# Mutations in a minibinder against a replication initiation factor domain-containing protein

A tryptophan on a helix was the most distinctive residue of the site on this target, a replication initiation factor domain-containing protein from the Terrabacteria group. Beside that helix ran a strand whose backbone was available for pairing. Structures and outcomes alike were computed, so every effect on binding is a computational prediction, not an experimental measurement.

Target sequence (possibly one domain of the protein): VSRIDVAFDFKGVDLTEFYFLDEGVRKKNMWIDGTNKLETLYIGAPNSDLRIRVYNKAKEQQKEGIEVDGDWWRVEAQIRSEWMPNFMLGINPFSGLHIKQVDWESIESIREQAMCKFFLDCPGKLAEVDKNTRSKYKKILASLPANKEVDIQSFYDQNRTEIRKQLDYWLEFPKRNNVM

Starting 68-residue minibinder: MSYKILFSIALHLSREEAREQREAMRRSGDPNIKDYVPVGDDVDEYVLDIFQDEEDPGRFRVRLRRAR

Backbone model:
């Protein structure tokens, strides 16, 4: 097994309305459509041991000629060899990923709103500002207010036992049934 | 806001491992399989099938496909 994907499908919600906030500040690659709306987001480099993909599953199905009623998004963790031990130890692959519809209006300073948006788009720039500015915006970004939130970390944790059970079944099934 | 959440696991397998997984899935059932079928389609129009990974030749996954 070269890769294991653990995915959550969200039917009935439009994830283009949300910001994907990564505490690890991993590399992001983003594909947008002609109306500047998100189609696919990768968190992590292509050959990373752990990579997260967010994509519009409804559009994928429509490109394959399948009609889909309503919104359908998939958020998946792609787990490769070197991250497998962490996964088997029960470490949450979505740890540190926050999916928020940010409540920008509750941030009273328009300057702070603009700077937060800038640092979300260009996270490496935090290292280039003075220590006081960096500390200030790390605090603000860590506690961004949200109108809506998709708590993917809790969804994983709620399903942890079943995820492990299905994984153990599929990984061990060929070995248990190899009577040749 | 009202929305539905489903989890799934996909393995990137050899062809023979994928065949074994597909047979195991057919025997055990997938309680969520109908939730991946478009509204208005019959679940009996869909089958579990084996697809080659375009980015990783020699690796395969089991996926739902329209039978016709």
């Amino acid at each position: 097994v070269s890769r294991i994907d653990v995915a959550f499908d969200f039917k009935g919600v439009d994830l283009t309305e949300f910001y994907f906030l990564d505490e690890g500040v991993r590399k992001k690659n983003m594909w947008i459509d002609g109306t500047n709306k998100l189609e696919t987001l990768y968190i992590g480099a292509p050959n990373s041991d752990l990579r997260i993909r967010v994509y519009n599953k409804a559009k994928e199905q429509q490109k394959e000629g399948i009609e889909v009623d309503g919104d359908w998004w998939r958020v998946e963790a792609q787990i490769r060899s070197e991250w497998m031990p962490n996964f088997m130890l029960g470490i949450n692959p979505f740890s540190g990923l926050h999916i928020k519809q940010v409540d920008w209006e509750s941030i009273e300073s328009i300057r702070e709103q603009a700077m937060c948006k800038f640092f979300l788009d260009c996270p490496g720039k935090l290292a280039e500002v003075d220590k006081n500015t960096r500390s200030k915006y790390k605090k603000i970004l860590a506690s961004l207010p949200a109108n809506k939130e998709v708590d993917i970390q809790s969804f994983y944790d709620q399903n942890r036992t079943e995820i492990r059970k299905q994984l153990d079944y599929w990984l061990e099934f060929p070995k248990r049934n190899n009577v040749m | 806001m009202s929305y539905k959440i489903l989890f799934s696991i996909a393995l990137h397998l050899s062809r023979e491992e994928a065949r074994e997984q597909r047979e195991a899935m057919r025997r055990s059932g997938d309680p969520n399989i109908k939730d991946y079928v478009p509204v208005g389609d019959d679940v009996d129009e869909y089958v579990l099938d084996i697809f080659q990974d375009e980015e990783d030749p020699g690796r395969f996954r089991v996926r739902l496909r329209r039978a016709r």

In the starting model, the binder's first strand paired with the target's N-terminal strand, while binder L11, Q21, A24 and M25 lay against that tryptophan, W170. Each mutant was made from, and compared with, the best design so far.

## F to L at position 7, S to P at position 28

Binder F7, on the first strand, sat against target F8 and the helical residues N159, E162, I163 and Q166. The binder's helical S28 had no steady target contact. The mutant ranked worse, and no reliable complex emerged. Leucine may have underfilled the ring's space, or proline may have distorted the helix.

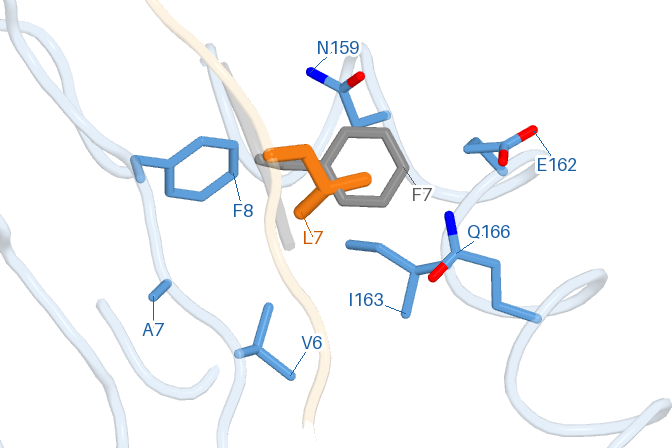
F to L at position 7 near target F8, N159, E162, I163 and Q166, with the old side chain gray, the new one orange and target residues blue. Each close-up shows one of several predicted models, with close polar atoms joined by dashes; a bond that most other predictions lack is treated as absent in the text.

## Y to D at position 3, R to V at position 63

In the binder's N-terminal loop, Y3 rested on target F10, G12 and V13, while R63, on the third strand, formed a salt bridge with target E64. The calculation disfavored the pair and left the binder's placement uncertain. Losing either the aromatic packing or the charge pairing could have been responsible.

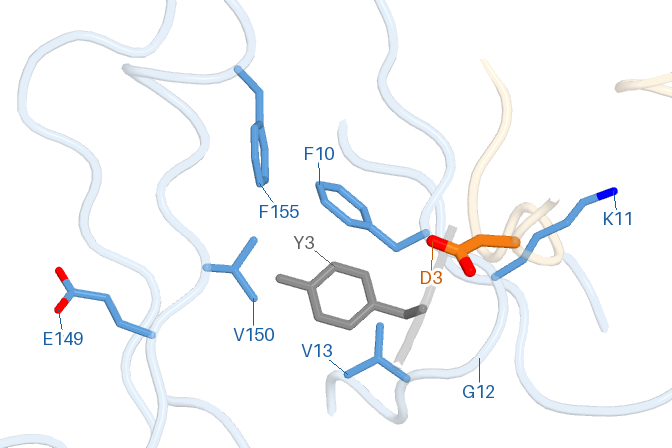
Y to D at position 3, overlaid on the earlier pose, near target F10, G12 and V13.

## A to K at position 24, R to Q at position 61

The binder's helical A24 touched target W170 and F173, and its third-strand R61 lay near the like charges of target R3 and R53. The ranking hardly moved. K24 retained both aromatic contacts, packed against target Y169 and hydrogen-bonded to its backbone, while Q61 only grazed R3. Neither the added contacts nor the removal of a likely repulsion yielded a net predicted gain.

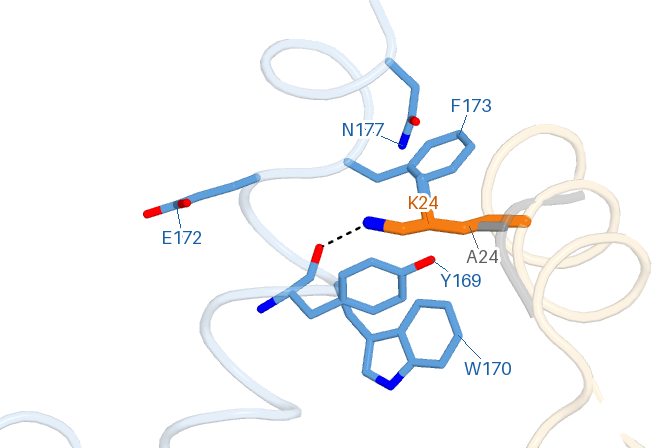
A to K at position 24 beside target Y169, W170 and F173.

## F to V at position 7, L to G at position 13

Binder F7 bridged the target's strand and helix, whereas L13, on the same binder strand, only brushed target V1. Predicted binding was essentially unchanged. The binder adopted a different pose, however, with V7 against target V6, I163, Q166 and L167 and its backbone hydrogen-bonded to Q166 and W170. G13 made no lasting contact. The result therefore did not show that valine could replace the ring in the original arrangement.

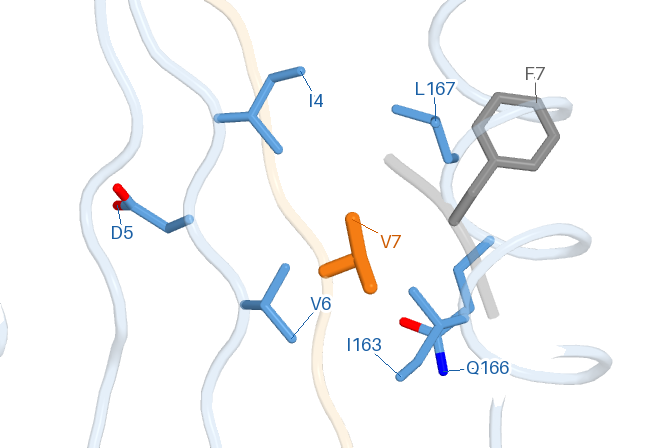
F to V at position 7, with the old binder overlaid on the new pose, near target V6, I163, Q166 and L167.

## I to V at position 5, E to A at position 20

Just before the binder's first strand, I5 lay against target F10 and F155. The binder's helical E20 scarcely reached target F173. This mutant ranked far better and became the best design so far.

V5 kept both phenylalanine contacts and added target F8, while A20 met target M180. Binder E17 gained a hydrogen bond to the target's V1 backbone, and binder Q21 moved from W170 to P174. Binder L11 also left W170, and F7 lost Q166. Smaller nonpolar side chains may have let the binder settle more snugly, although neither mutation was tested alone.

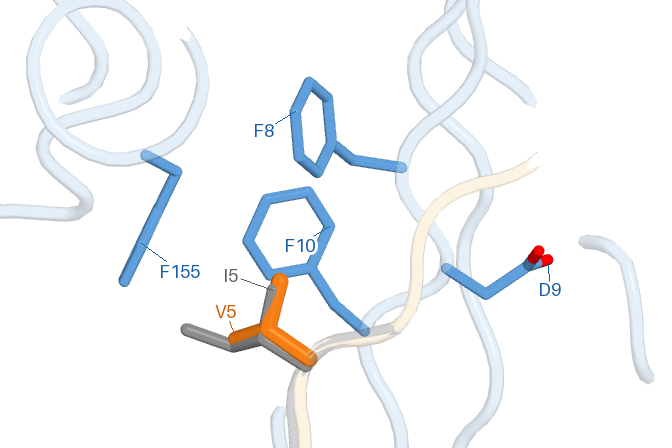
I to V at position 5 among target F8, F10 and F155.

## I to K at position 9, L to A at position 11

Both binder residues projected from the pairing strand, I9 onto target I163 and L11 onto target I4 and L171. The mutations were predicted to impair binding severely, and no dependable pose was found. Placing a charge against nonpolar residues and shortening a packing side chain could each have weakened this hydrophobic seam.

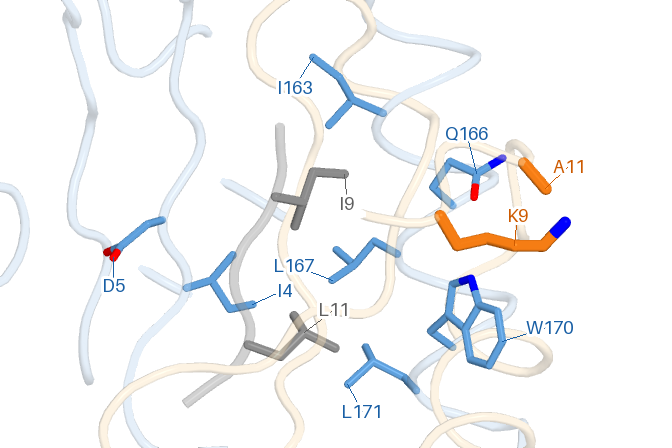
I to K at position 9 and L to A at position 11, overlaid on the earlier pose, near target I4, I163 and L171.

## L to E at position 11, R to E at position 27

Binder L11 contacted target I4 and L171. From the binder helix, R27 hydrogen-bonded to the target's N178 backbone and leaned on V179. The mutant ranked far worse, with no confidently modelled complex. Glutamate probably suited the nonpolar surroundings of position 11 poorly, though the charge reversal at 27 may have contributed.

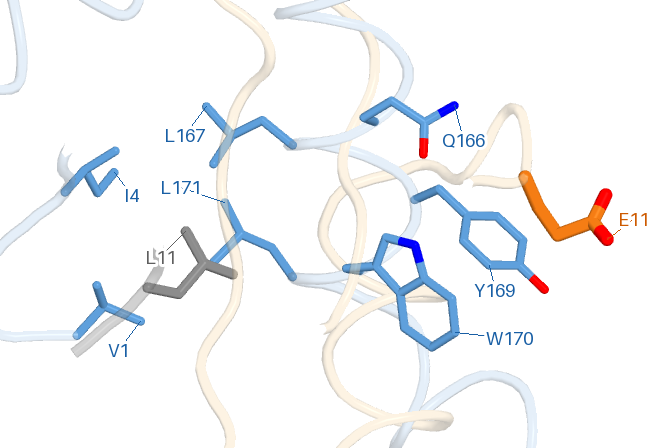
L to E at position 11, overlaid on the earlier pose, near target I4, L167 and L171.

## F to E at position 7, S to T at position 8

Binder F7 packed against target F8, N159, E162 and I163, and binder S8 paired through its backbone with target A7. The calculation strongly disfavored the mutant and could not place it reliably. Threonine generally suits strands, so the likelier cause was exchanging a ring for a negative charge beside target E162.

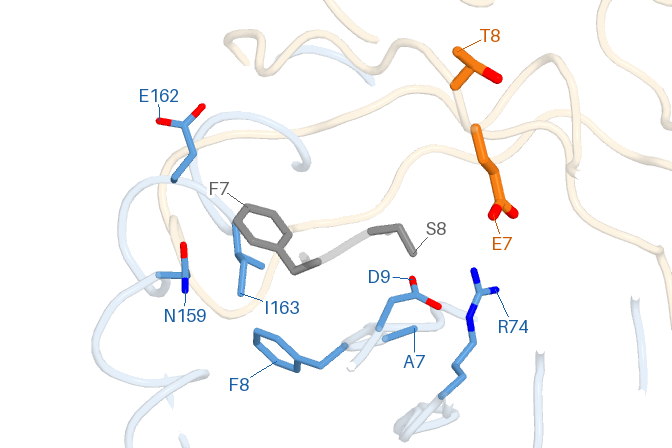
F to E at position 7 and S to T at position 8, overlaid on the earlier pose, near target A7, F8, E162 and I163.

## F to Y at position 7, A to G at position 10

Binder F7 again began between the target's strand and helix, while A10 touched target D5 and paired with its backbone. A large loss of binding was predicted. Y7 hydrogen-bonded to target Q166 but no longer packed on E162, and G10 retained only the backbone bond. The binder helix returned toward W170, losing contacts with target P174, N178 and M180. The added hydroxyl may have shifted the fit, or glycine may have loosened the strand.

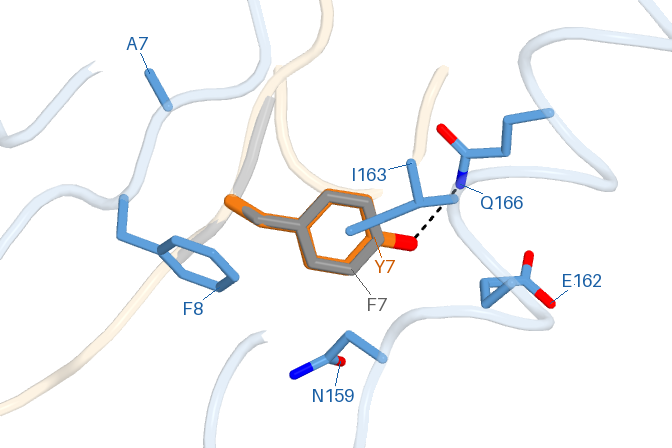
F to Y at position 7 near target F8, N159, I163 and Q166.

## K to V at position 4, A to D at position 24

The binder's loop residue K4 paired through its backbone with target K11, and A24 nestled against target F173, P174 and V179. The mutant ranked far worse. V4 preserved the backbone bond. D24 still touched F173 and gained a hydrogen bond to target Y169 and a salt bridge with R176, but lost P174 and V179. Binder A20 and E23 also lost their hold on target M180 and V179, suggesting that the polar bonds did not repay the displaced packing.

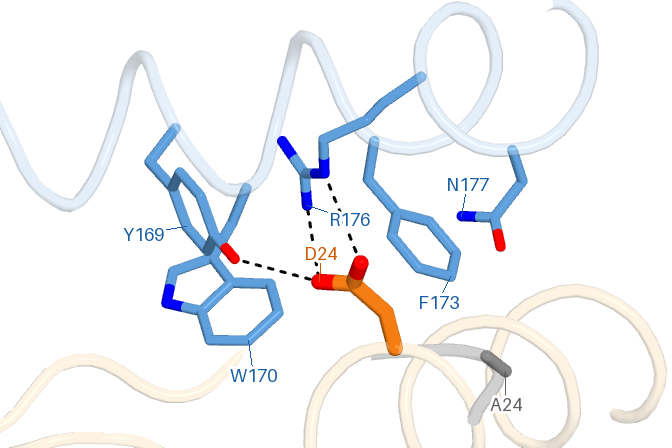
A to D at position 24, with the old binder overlaid on the new pose, near target Y169, F173 and R176.

## L to E at position 11, R to Y at position 68

Binder L11 lay on target I4 and L171, whereas the terminal R68 had no regular partner on the target. The pair was heavily disfavored, and its pose remained uncertain. A second large loss with E11, now accompanied by a mutation outside the interface, strengthened the inference that this position needed a nonpolar side chain.

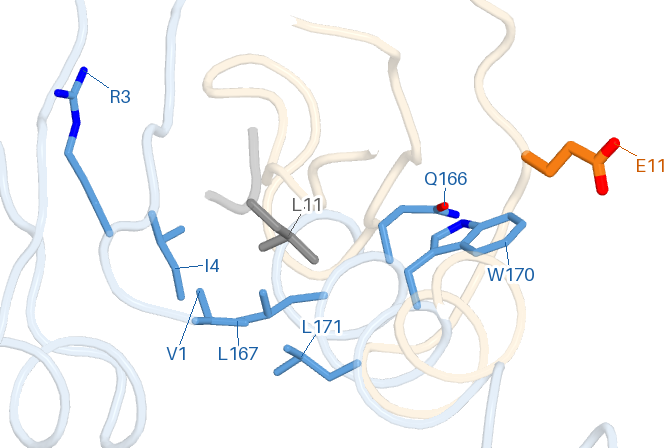
L to E at position 11, overlaid on the earlier pose, beside target I4, W170 and L171.

## F to V at position 7, E to D at position 45

Binder F7 contacted target F8, N159, E162 and I163, while E45, on the second strand, only skimmed target S2. These mutations were predicted to impair binding greatly. V7 reached the same residues and added a backbone hydrogen bond to target Q166, and D45 had no persistent contact. Binder I9 shifted from target I163 to V6 and W170, and binder E17 lost its bond to V1. Valine apparently could not hold the arrangement that phenylalanine supported, consistent with the altered pose of the earlier V7 mutant.

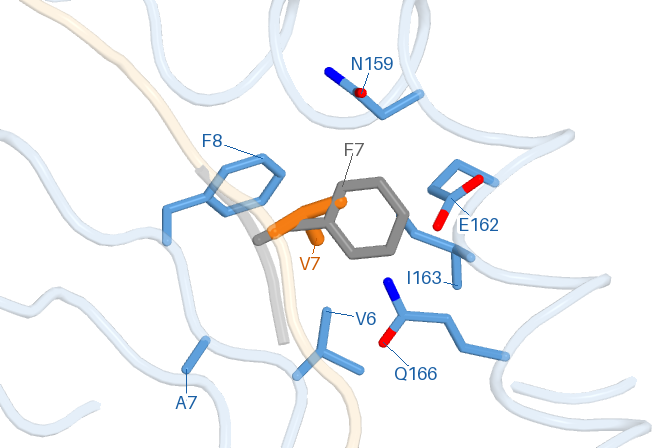
F to V at position 7 near target F8, N159, E162, I163 and Q166.

## E to P at position 23, R to W at position 27

Both residues of the binder helix touched target V179, and R27 also bonded to the N178 backbone. The mutant ranked about level with the best design so far. P23 only grazed target F173, W27 found no steady partner, and binder A20 lost M180. These contacts with the target's tail thus appeared dispensable.

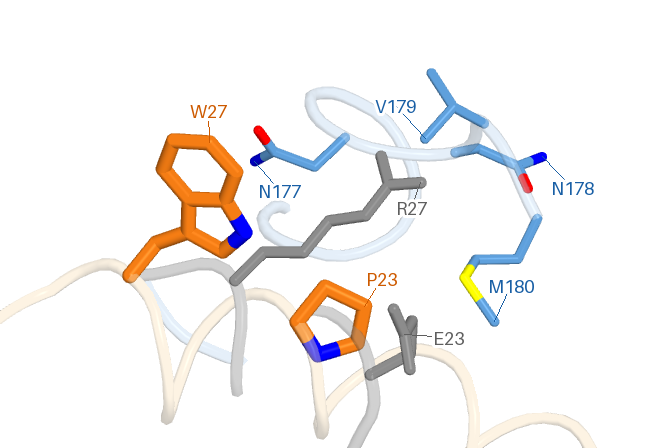
R to W at position 27 and E to P at position 23 near target N177, N178, V179 and M180.

## V to P at position 5, L to E at position 6

Binder V5 sat among target F8, F10 and F155, and L6 began the first strand, pairing with the backbone of target D9. The calculation favored this mutant, which became the best design so far.

P5 and E6 preserved those contacts. Binder Q21 and R27 gained hydrogen bonds to the backbones of target W170 and N177, respectively, and A24 reached N177, while binder Y3 left target F10 and G12. Proline may have stiffened the entry to the strand while still packing against the aromatic rings, but its effect could not be separated from that of E6.

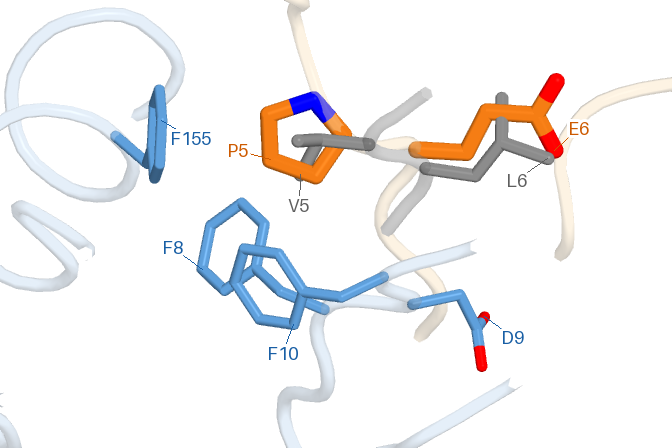
V to P at position 5 and L to E at position 6 near target F8, D9, F10 and F155.

## K to L at position 4, G to E at position 40

Neither of these binder loop residues had a steady target contact at this stage. The calculation was indifferent to the pair. L4 reached target F155 and binder I9 gained L167, while E40 stayed clear of the target. The extra packing brought no evident benefit.

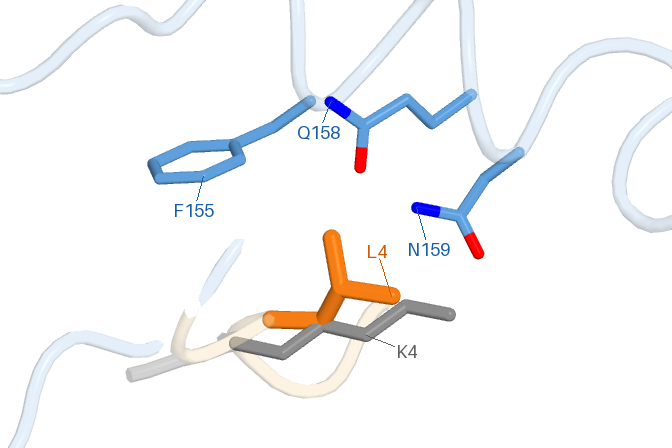
K to L at position 4 near target F155, Q158 and N159.

## K to L at position 4, N to S at position 32

Binder K4 and N32, both in loops, lacked consistent contacts with the target. Predicted binding again stayed about the same. This time L4 found no stable partner, and S32 merely brushed target W170, suggesting that the F155 contact in the previous mutant was marginal.

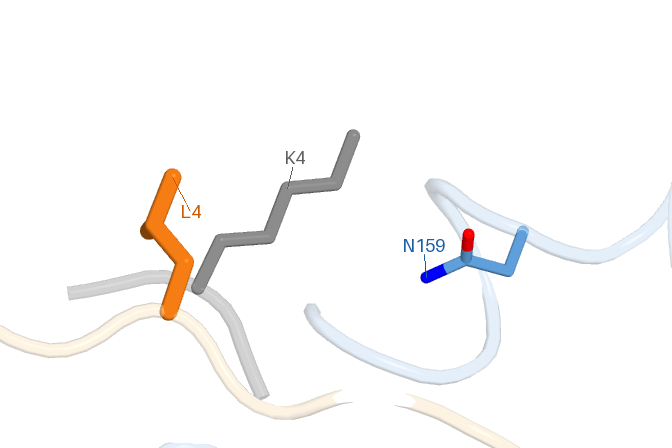
K to L at position 4 near target N159.

## The final design and what the target favored

The best design overall carried I to P at position 5 (by way of V), L to E at position 6 and E to A at position 20. It ranked far better than the start, with a confidently predicted interface.

Final sequence: MSYKPEFSIALHLSREEARAQREAMRRSGDPNIKDYVPVGDDVDEYVLDIFQDEEDPGRFRVRLRRAR

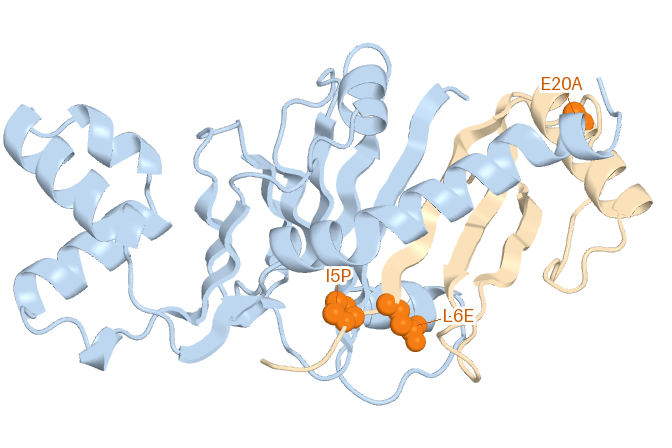
The final complex, with the target pale blue, the binder pale orange and side chains that differ from the start as orange spheres.

The predictions favored a binder strand paired through positions 6, 8, 10 and 12 with target D9, A7, D5, R3 and S2, with nonpolar side chains in between. They favored compact proline or valine at position 5 against target F8, F10 and F155, phenylalanine at 7 between F8 and I163, isoleucine at 9 on I163, and leucine at 11 against I4, L167 and L171. Alanines at binder positions 20 and 24 suited the surface around target F173 and P174, while binder L48, I50 and V62 covered W170.

Because mutations came in pairs, these preferences remained inferences. The calculations argued against charges at binder positions 7, 9 and 11, against replacing F7, and against aspartate at 24, although lysine there was tolerated in the starting design. Added peripheral contacts offered little, and new polar bonds were not predicted to make up for disturbed hydrophobic packing.